Interviewer: The target is archaeal ribonuclease P protein component 1: MNPYLTDVIGTSVKIIKHSDSTIVGLEGRVVDERKNILTIETTRGERIVPKTSGILLIGDQEVILERMRLRPEDKMKKTRRKGRR

The starting binder is a nanobody, numbered sequentially along its chain: QVQLQESGGGLVQAGGSLRLSCKASGIILRLYTTTWYRQAPGKERELVALIYPDDDTDTVDSVKGRFTISRDNVQNTVYLEMNNLKPEDTAVYYCNAYNTDTGESYWGQGTQVTVSS

Computed backbone of the complex, before any changes:
């Protein structure tokens, strides 16, 4: 999958780097994704992670969190609201 | 030398308002993503709001409609306007500034907000 082009809802992820040290090592399943925010379900409950300041691991793929906010689907959602699907 | 200093916290009654400030020196906040976090005793630090260099903003659902983040580029300061405060908003509030291009990250030392009922 390409996490910069599609949402990552339902994937298992790990925060491997972040300026908020309290979420480094956070591991769980993505249950919601917005332009600027991921919600991750962990064994300790849901955590809201900003798409900034860090790196997300999906499988073997390292993903830059801030680059996830410029995904084409957000652009497609705006275009699609005009008359498709 | 880079410094972020939070201010504007204090004791306020429920329903009241505060404006927090995160003033920077040594960096230009317009070039950074600035994020407000908060942490109450015995709880995990949580995201509150963020503002990006392109002026895009977001807030978590628990404070949506009550808190507003903004940036004053002349004063080199990011604000958190907090309205209709509730006792559950009681926490130390921290700001962070992050630059995606350089990987630089800076934290303030926090400001206490206490909301009494």
């Amino acid at each position: 999958m390409n996490p910069y082009l599609t949402d990552v809802i339902g994937t298992s992820v790990k925060i491997i780097k972040h300026s908020d040290s309290t979420i480094v090592g956070l591991e769980g399943r993505v249950v919601d994704e917005r332009k600027n925010i991921l919600t991750i379900e962990t064994t300790r409950g849901e955590r809201i992670v900003p798409k900034t300041s860090g790196i997300l691991l999906i499988g073997d793929q390292e993903v830059i969190l801030e680059r996830m906010r410029l995904r084409p689907e957000d652009k497609m959602k705006k275009t699609r609201r005009k008359g498709r699907r | 030398q880079v410094q972020l200093q939070e201010s504007g916290g204090g004791l306020v009654q429920a329903g009241g308002s505060l404006r927090l400030s995160c003033k920077a020196s040594g960096i230009i906040l317009r070039l950074y993503t600035t994020t407000w976090y908060r942490q109450a005793p015995g709880k995990e630090r949580e995201l509150v709001a963020l503002i990006y260099p392109d002026d895009d903003t977001d807030t978590v659902d628990s404070v949506k409609g009550r808190f507003t983040i903004s940036r004053d580029n002349v004063q080199n300061t990011v604000y958190l306007e907090m309205n209709n405060l509730k006792p559950e908003d009681t926490a130390v509030y921290y700001c962070n500034a992050y630059n995606t291009d350089t990987g630089e990250s800076y934290w303030g030392q926090g400001t206490q907000v206490t909301v009494s009922s």

Where do they meet?

Designer: The binder's CDR2 faces the target's Lys35, Asn36 and Arg69, CDR3 lies by target Ser19, Ser53 and Glu66, and the framework covers target Asp20, Arg47, Ile48 and Pro50. Every structure and outcome here is predicted, with no measurement behind it.

Interviewer: Tyr98 in the binder's CDR3 rests against target Ser53. Where does Tyr98 to Gly stand against the starting design?

Designer: Far ahead in predicted binding, so it becomes the parent, the design later mutants build on. Gly98 makes no lasting contact, but binder Ser105 now touches target Ser19 and hydrogen-bonds to its backbone. Glycine may let the loop settle differently.

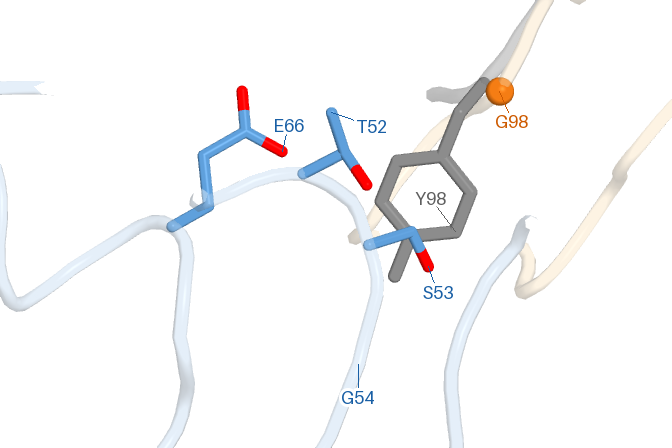
Tyr98 to Gly near target Thr52, Ser53 and Glu66, with the old side chain gray, the new one orange and target residues blue. The close-ups each come from a single predicted structure, whose polar contacts are dashed; a bond that most other predictions lack is treated as absent in the text.

Interviewer: Asp55 in CDR2 has no regular partner on the target. Would you keep Asp55 to Ala?

Designer: Predicted binding doesn't shift, so the parent stays. Alanine finds no partner either, and binder Asp54 loses its salt bridge to target Arg69 at no apparent cost.

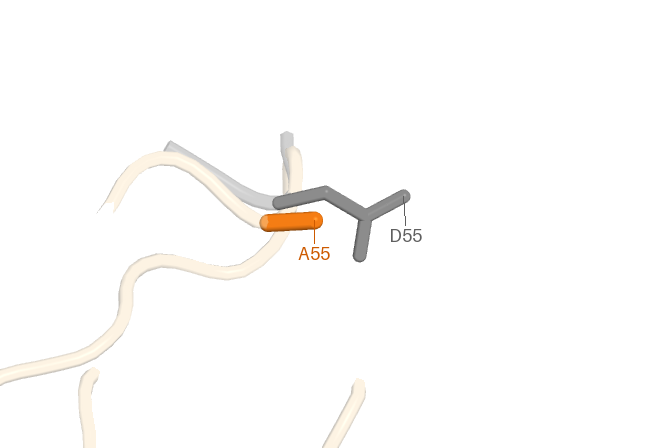
Asp55 to Ala, with no target residue close enough to draw.

Interviewer: In the parent, CDR1's Thr33 hydrogen-bonds to target Glu66. Which way does affinity move with Thr33 to Asp?

Designer: Upward in the prediction, giving a new parent. Asp33 lies against target Thr52, and binder Leu50 gains contact with target Asn36. Placing an acid near Glu66 should be unfavorable, so the contacts only partly explain this.

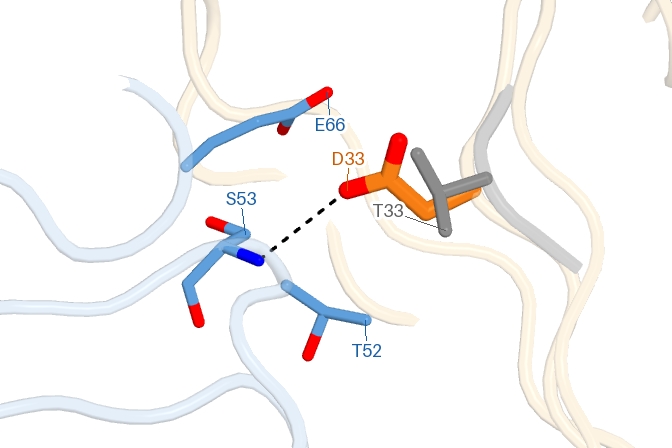
Thr33 to Asp beside target Thr52, Ser53 and Glu66.

Interviewer: Asp56 in CDR2 forms salt bridges with target Lys35 and Arg69 and a hydrogen bond with Asn36. What's the likely effect of Asp56 to Arg?

Designer: Likely a large loss in binding. The mutant has no reliable modelled placement, presumably because a positive side chain now faces a positive patch.

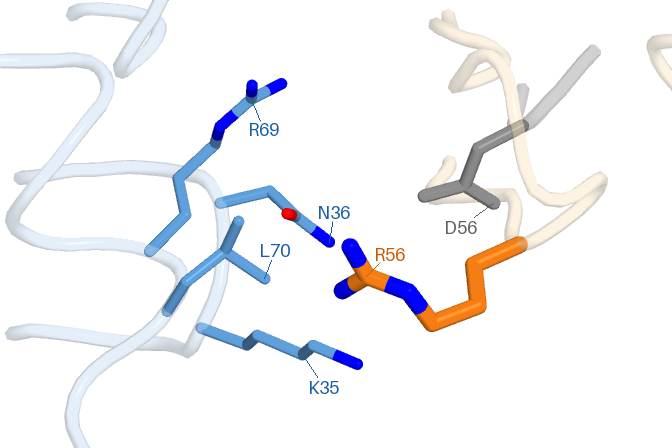
Asp56 to Arg near target Lys35, Asn36 and Arg69.

Interviewer: Ser105 in CDR3 touches target Ser19 and bonds to its backbone. How does Ser105 to His compare?

Designer: Level in predicted binding, and not adopted. Histidine keeps the contact without the hydrogen bond, while binder Asn96 picks up a bond to that backbone, perhaps compensating.

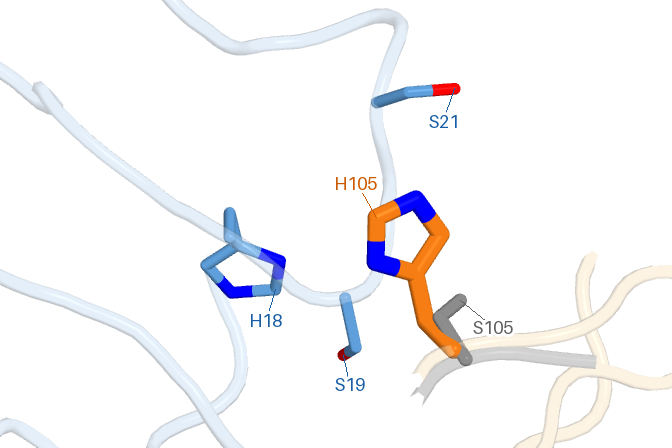
Ser105 to His beside target His18, Ser19 and Ser21.

Interviewer: Take Leu31 to Tyr in CDR1, Gly98 to Tyr and Ser105 to His together. Only Ser105 engages the target, at Ser19. Keep or drop?

Designer: Either way, computed binding is about the same, so the parent stands. Tyr31 finds no partner, Tyr98 returns to target Ser53, and binder Asn96 and Trp107 hydrogen-bond to target Ser19. Tyrosine is tolerated at 98 in this company, so glycine's advantage seems to depend on context.

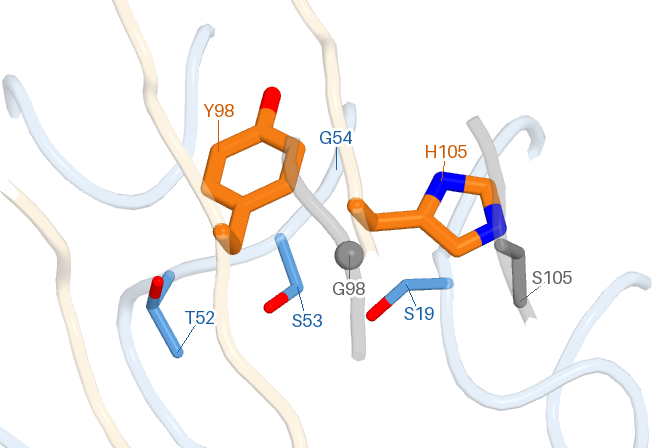
Gly98 to Tyr and Ser105 to His near target Ser19, Thr52 and Ser53.

Interviewer: Gly103 in CDR3 just grazes target Ser53. Where does Gly103 to Asp take affinity?

Designer: Nowhere in the prediction, and the parent remains. Asp103 gains a salt bridge to target Lys17, but water may weaken such a pair at the interface's edge.

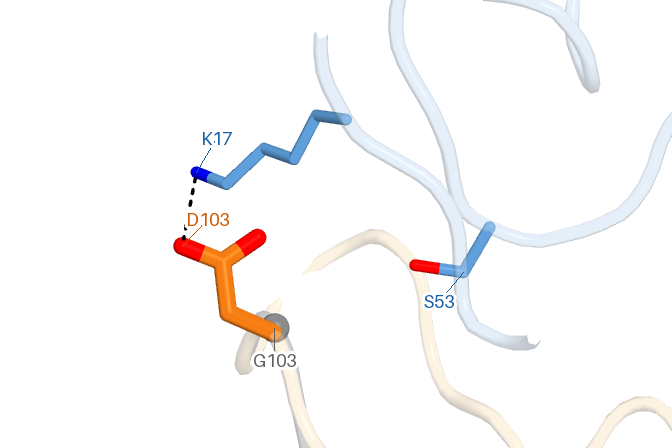
Gly103 to Asp near target Lys17 and Ser53.

Interviewer: What about Gly98 to Tyr, Asp101 to Arg and Ser105 to His, all in CDR3? Again, only Ser105 holds the target, at Ser19.

Designer: Likely a large loss of binding, with no trustworthy complex. The other two mutations were tolerated alongside Tyr31, so Arg101 is the suspect, possibly for adding positive charge near a basic target. No mutant isolates it, though.

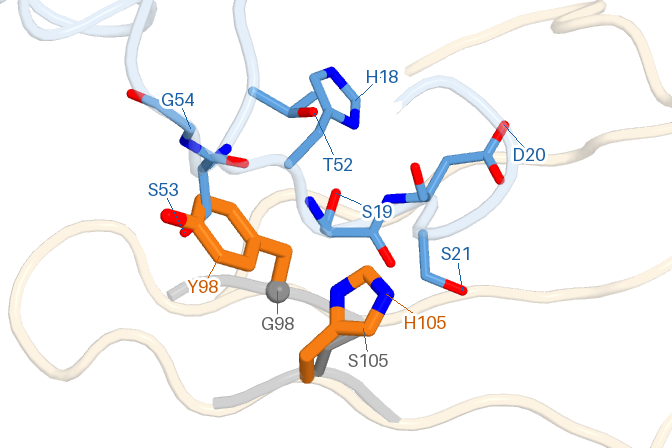
Gly98 to Tyr and Ser105 to His, laid onto the parent's pose near target Ser19, Thr52 and Ser53.

Interviewer: Asp33 touches target Thr52 near Glu66, neighboring Thr34 has no partner, and Ser105 holds target Ser19. Where do Asp33 to Thr, Thr34 to Val and Ser105 to His leave us?

Designer: Behind the parent in predicted binding. Thr33 regains its bond to target Glu66, and binder Leu50 loses target Asn36. That fits undoing the earlier gain at 33, although Val34 could contribute.

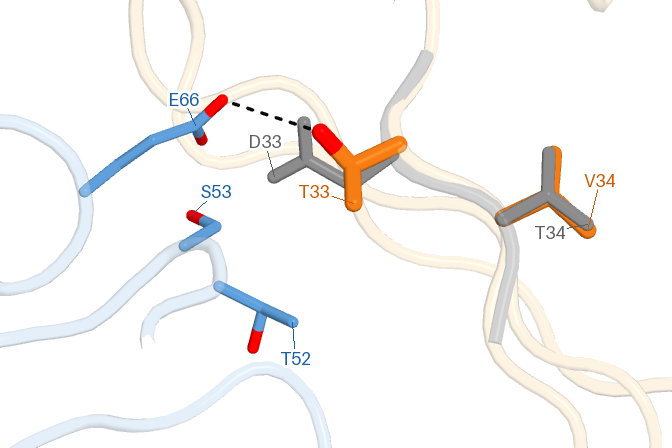
Asp33 to Thr and Thr34 to Val near target Thr52, Ser53 and Glu66.

Interviewer: Leu50 in CDR2 leans on target Asn36. Would you keep Leu50 to Asn?

Designer: Drop it; predicted binding suffers badly, and no dependable arrangement emerges. Leucine probably fills a sheltered space that a shorter, polar side chain suits poorly.

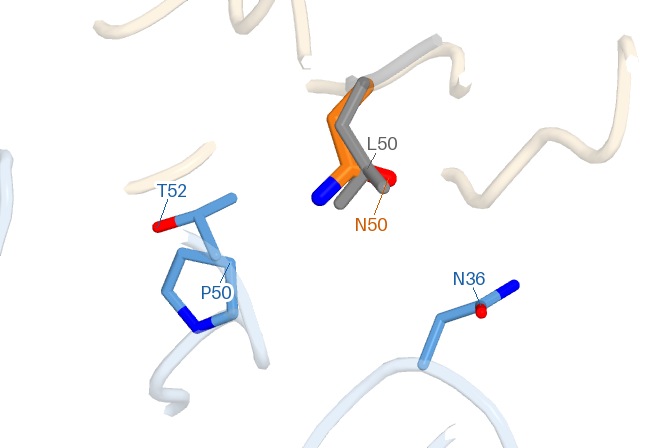
Leu50 to Asn near target Asn36, Pro50 and Thr52.

Interviewer: Asp54 in CDR2 pairs with target Arg69. Which direction does affinity take with Asp54 to Tyr?

Designer: Sharply downward, as modelled. Tyrosine finds no stable partner, binder Leu47 and Asp58 lose target Ile37, and binder Tyr52 loses target Glu66. The Ala55 mutant shed the same salt bridge harmlessly, so the bulky ring may be disturbing the wider fit.

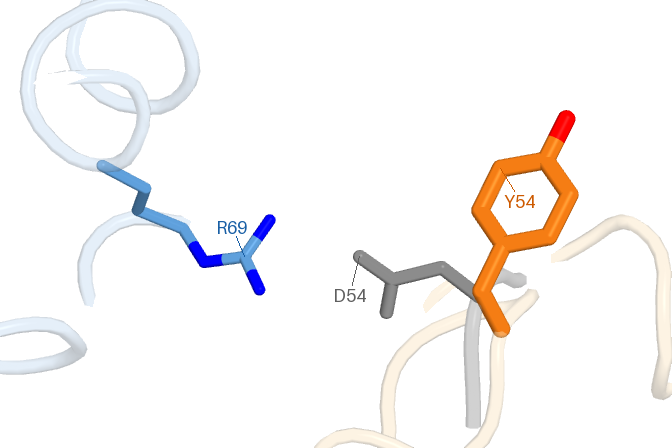
Asp54 to Tyr beside target Arg69.

Interviewer: Thr57 in CDR2 only brushes target Asn36. What would Thr57 to Asp do?

Designer: Likely no real change in binding, so we stay with the parent. Aspartate is just as marginal there, suggesting that extra negative charge needs a partner within reach.

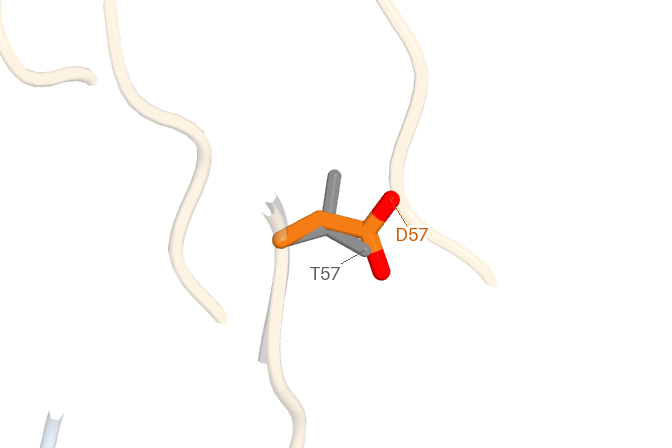
Thr57 to Asp, with no target residue near enough to show.

Interviewer: Asp58 in CDR2 hydrogen-bonds to target Asn36 and sits against it and Ile37. Where does Asp58 to Leu stand?

Designer: Far behind in predicted binding, with no credible placement. Leucine might suit Ile37, but it gives up both hydrogen bonding and charge, which this region probably needs.

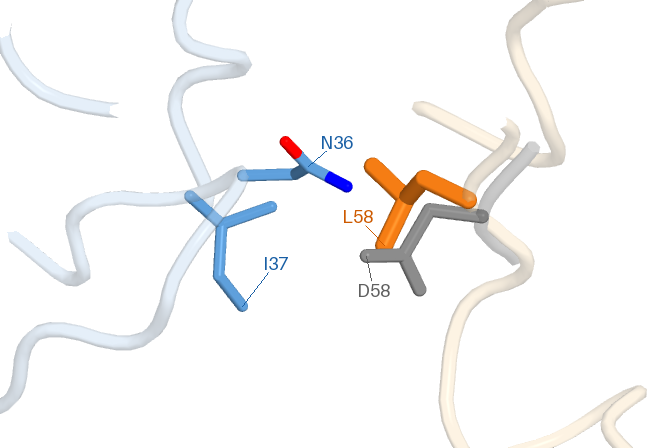
Asp58 to Leu beside target Asn36 and Ile37.

Interviewer: Tyr52 in CDR2 contacts target Asn36, Thr52, Glu66 and Arg69, and bonds to the backbone of Lys51. Keep or drop Tyr52 to Glu?

Designer: Drop it; computed binding falls steeply. Glu52 pairs with target Lys35 and binder Asp33 with target Arg69, but binder Asp54 and Asp56 lose Arg69, and binder Asp58 loses its bond to target Asn36. The new pairs apparently can't replace the ring's contacts and the disrupted network.

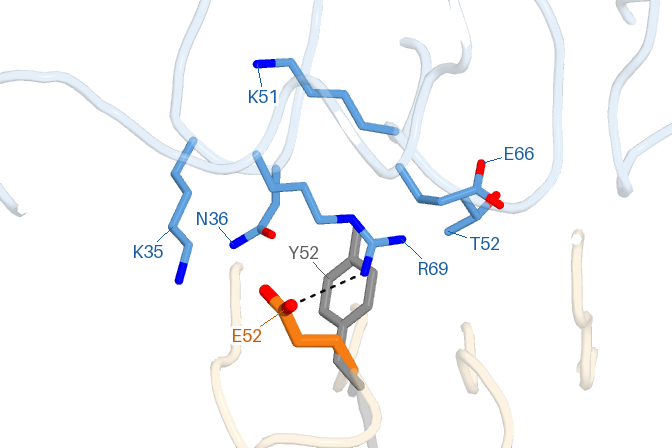
Tyr52 to Glu among target Lys35, Asn36, Lys51, Thr52, Glu66 and Arg69.

Interviewer: Consider Asp33 to Asn, Tyr52 to Asp and Asn96 to Ser. Asp33 touches target Thr52 near Glu66, Tyr52 has those same contacts, and CDR3's Asn96 skims target Ser19. Which way does affinity go?

Designer: Upward, by prediction, and this becomes the parent. Asp52 bridges target Lys35 and Arg69, both it and Asn33 hydrogen-bond to target Asn36, and Ser96 stays marginal. Binder Asp54 switches from target Arg69 to Lys35. Aspartate may fit better than the longer glutamate, and neutral Asn33 may ease repulsion among nearby acids, but no single mutation can take the credit.

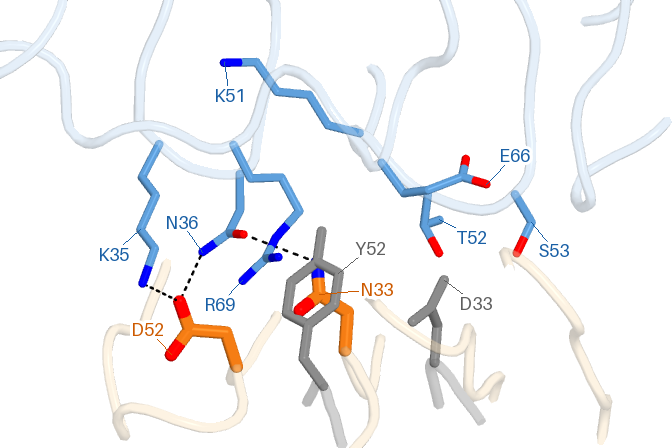
Tyr52 to Asp and Asp33 to Asn near target Lys35, Asn36, Glu66 and Arg69.

Interviewer: Leu50 meets target Asn36, Asp56 now pairs with target Lys35 and Arg71, and Ser105 lightly touches target Ser19 and Ser53. What's the likely effect of Leu50 to Pro, Asp56 to Ser and Ser105 to Ile?

Designer: Likely a large loss in binding, and the complex can't be placed with confidence. Proline could distort the backbone, and serine can't form salt bridges, but their shares of the blame, and isoleucine's, are unknown.

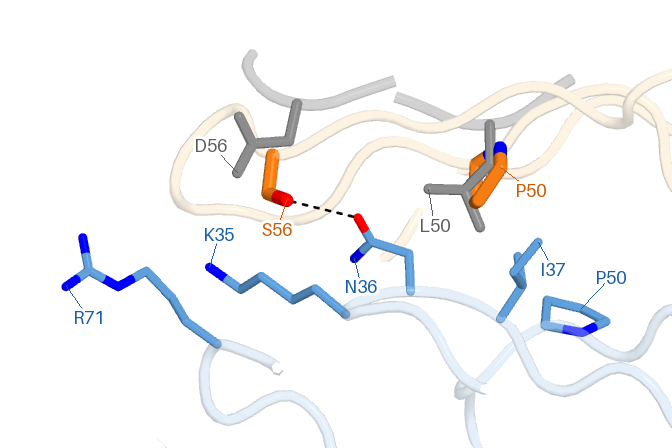
Asp56 to Ser and Leu50 to Pro near target Lys35, Asn36, Pro50 and Arg71.

Interviewer: With Leu50 against target Asn36, how does Leu50 to Met compare?

Designer: Behind the parent in predicted binding. Methionine also reaches target Pro50 and Thr52, but binder Asn33 trades target Asn36 for Thr52 and Glu66. Binder Glu44 and Asp56 lose their bridges to target Arg44 and Arg71, respectively. Leucine's shape seems to matter as well as its hydrophobicity.

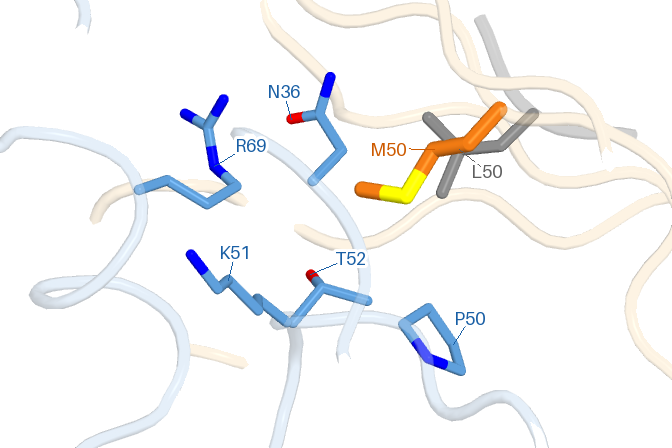
Leu50 to Met near target Asn36, Pro50 and Thr52.

Interviewer: Which design comes out best overall?

Designer: The one carrying Thr33 to Asn, Tyr52 to Asp, Asn96 to Ser and Tyr98 to Gly. Its interface is modelled with confidence, and it is predicted to bind far better than the start: QVQLQESGGGLVQAGGSLRLSCKASGIILRLYNTTWYRQAPGKERELVALIDPDDDTDTVDSVKGRFTISRDNVQNTVYLEMNNLKPEDTAVYYCSAGNTDTGESYWGQGTQVTVSS

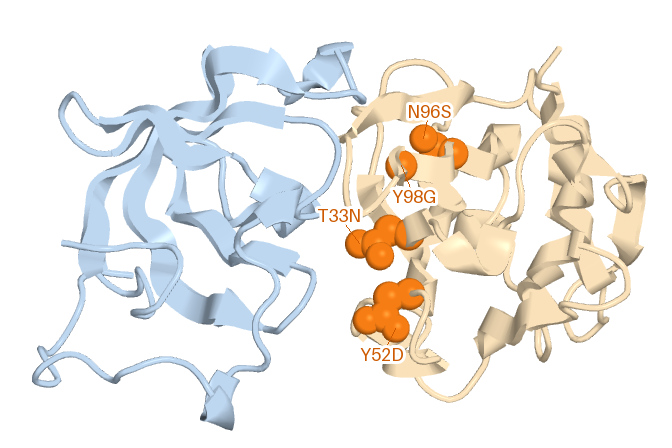
The final complex, with the target pale blue, the binder pale orange and side chains that differ from the start as orange spheres.

Interviewer: What does this target want from a binder?

Designer: The predictions favor short acidic side chains in CDR2. Binder Asp52, Asp54, Asp56 and Asp58 together meet the target's Arg34, Lys35, Arg69 and Arg71. Around target Asn36, they favor leucine at binder position 50 and, in combination, Asn33 and Asp52 as hydrogen-bond partners. In CDR3, they favor glycine at 98, depending on context.

The framework, never mutated here, supplies the rest of the main contacts. Binder Glu44 pairs with target Arg44 and Arg47, and binder Arg45 with target Asp20. Binder Tyr37, Leu47, Val60 and Trp107 cover target Ser19, Asp20, Ile48 and Pro50.

The predictions argue against arginine at 56 and possibly 101, bulky or hydrophobic replacements at 54 and 58, glutamate alone at 52, and asparagine or methionine at 50. They give little reason to add acids at the margins, where even a new salt bridge leaves predicted binding unchanged.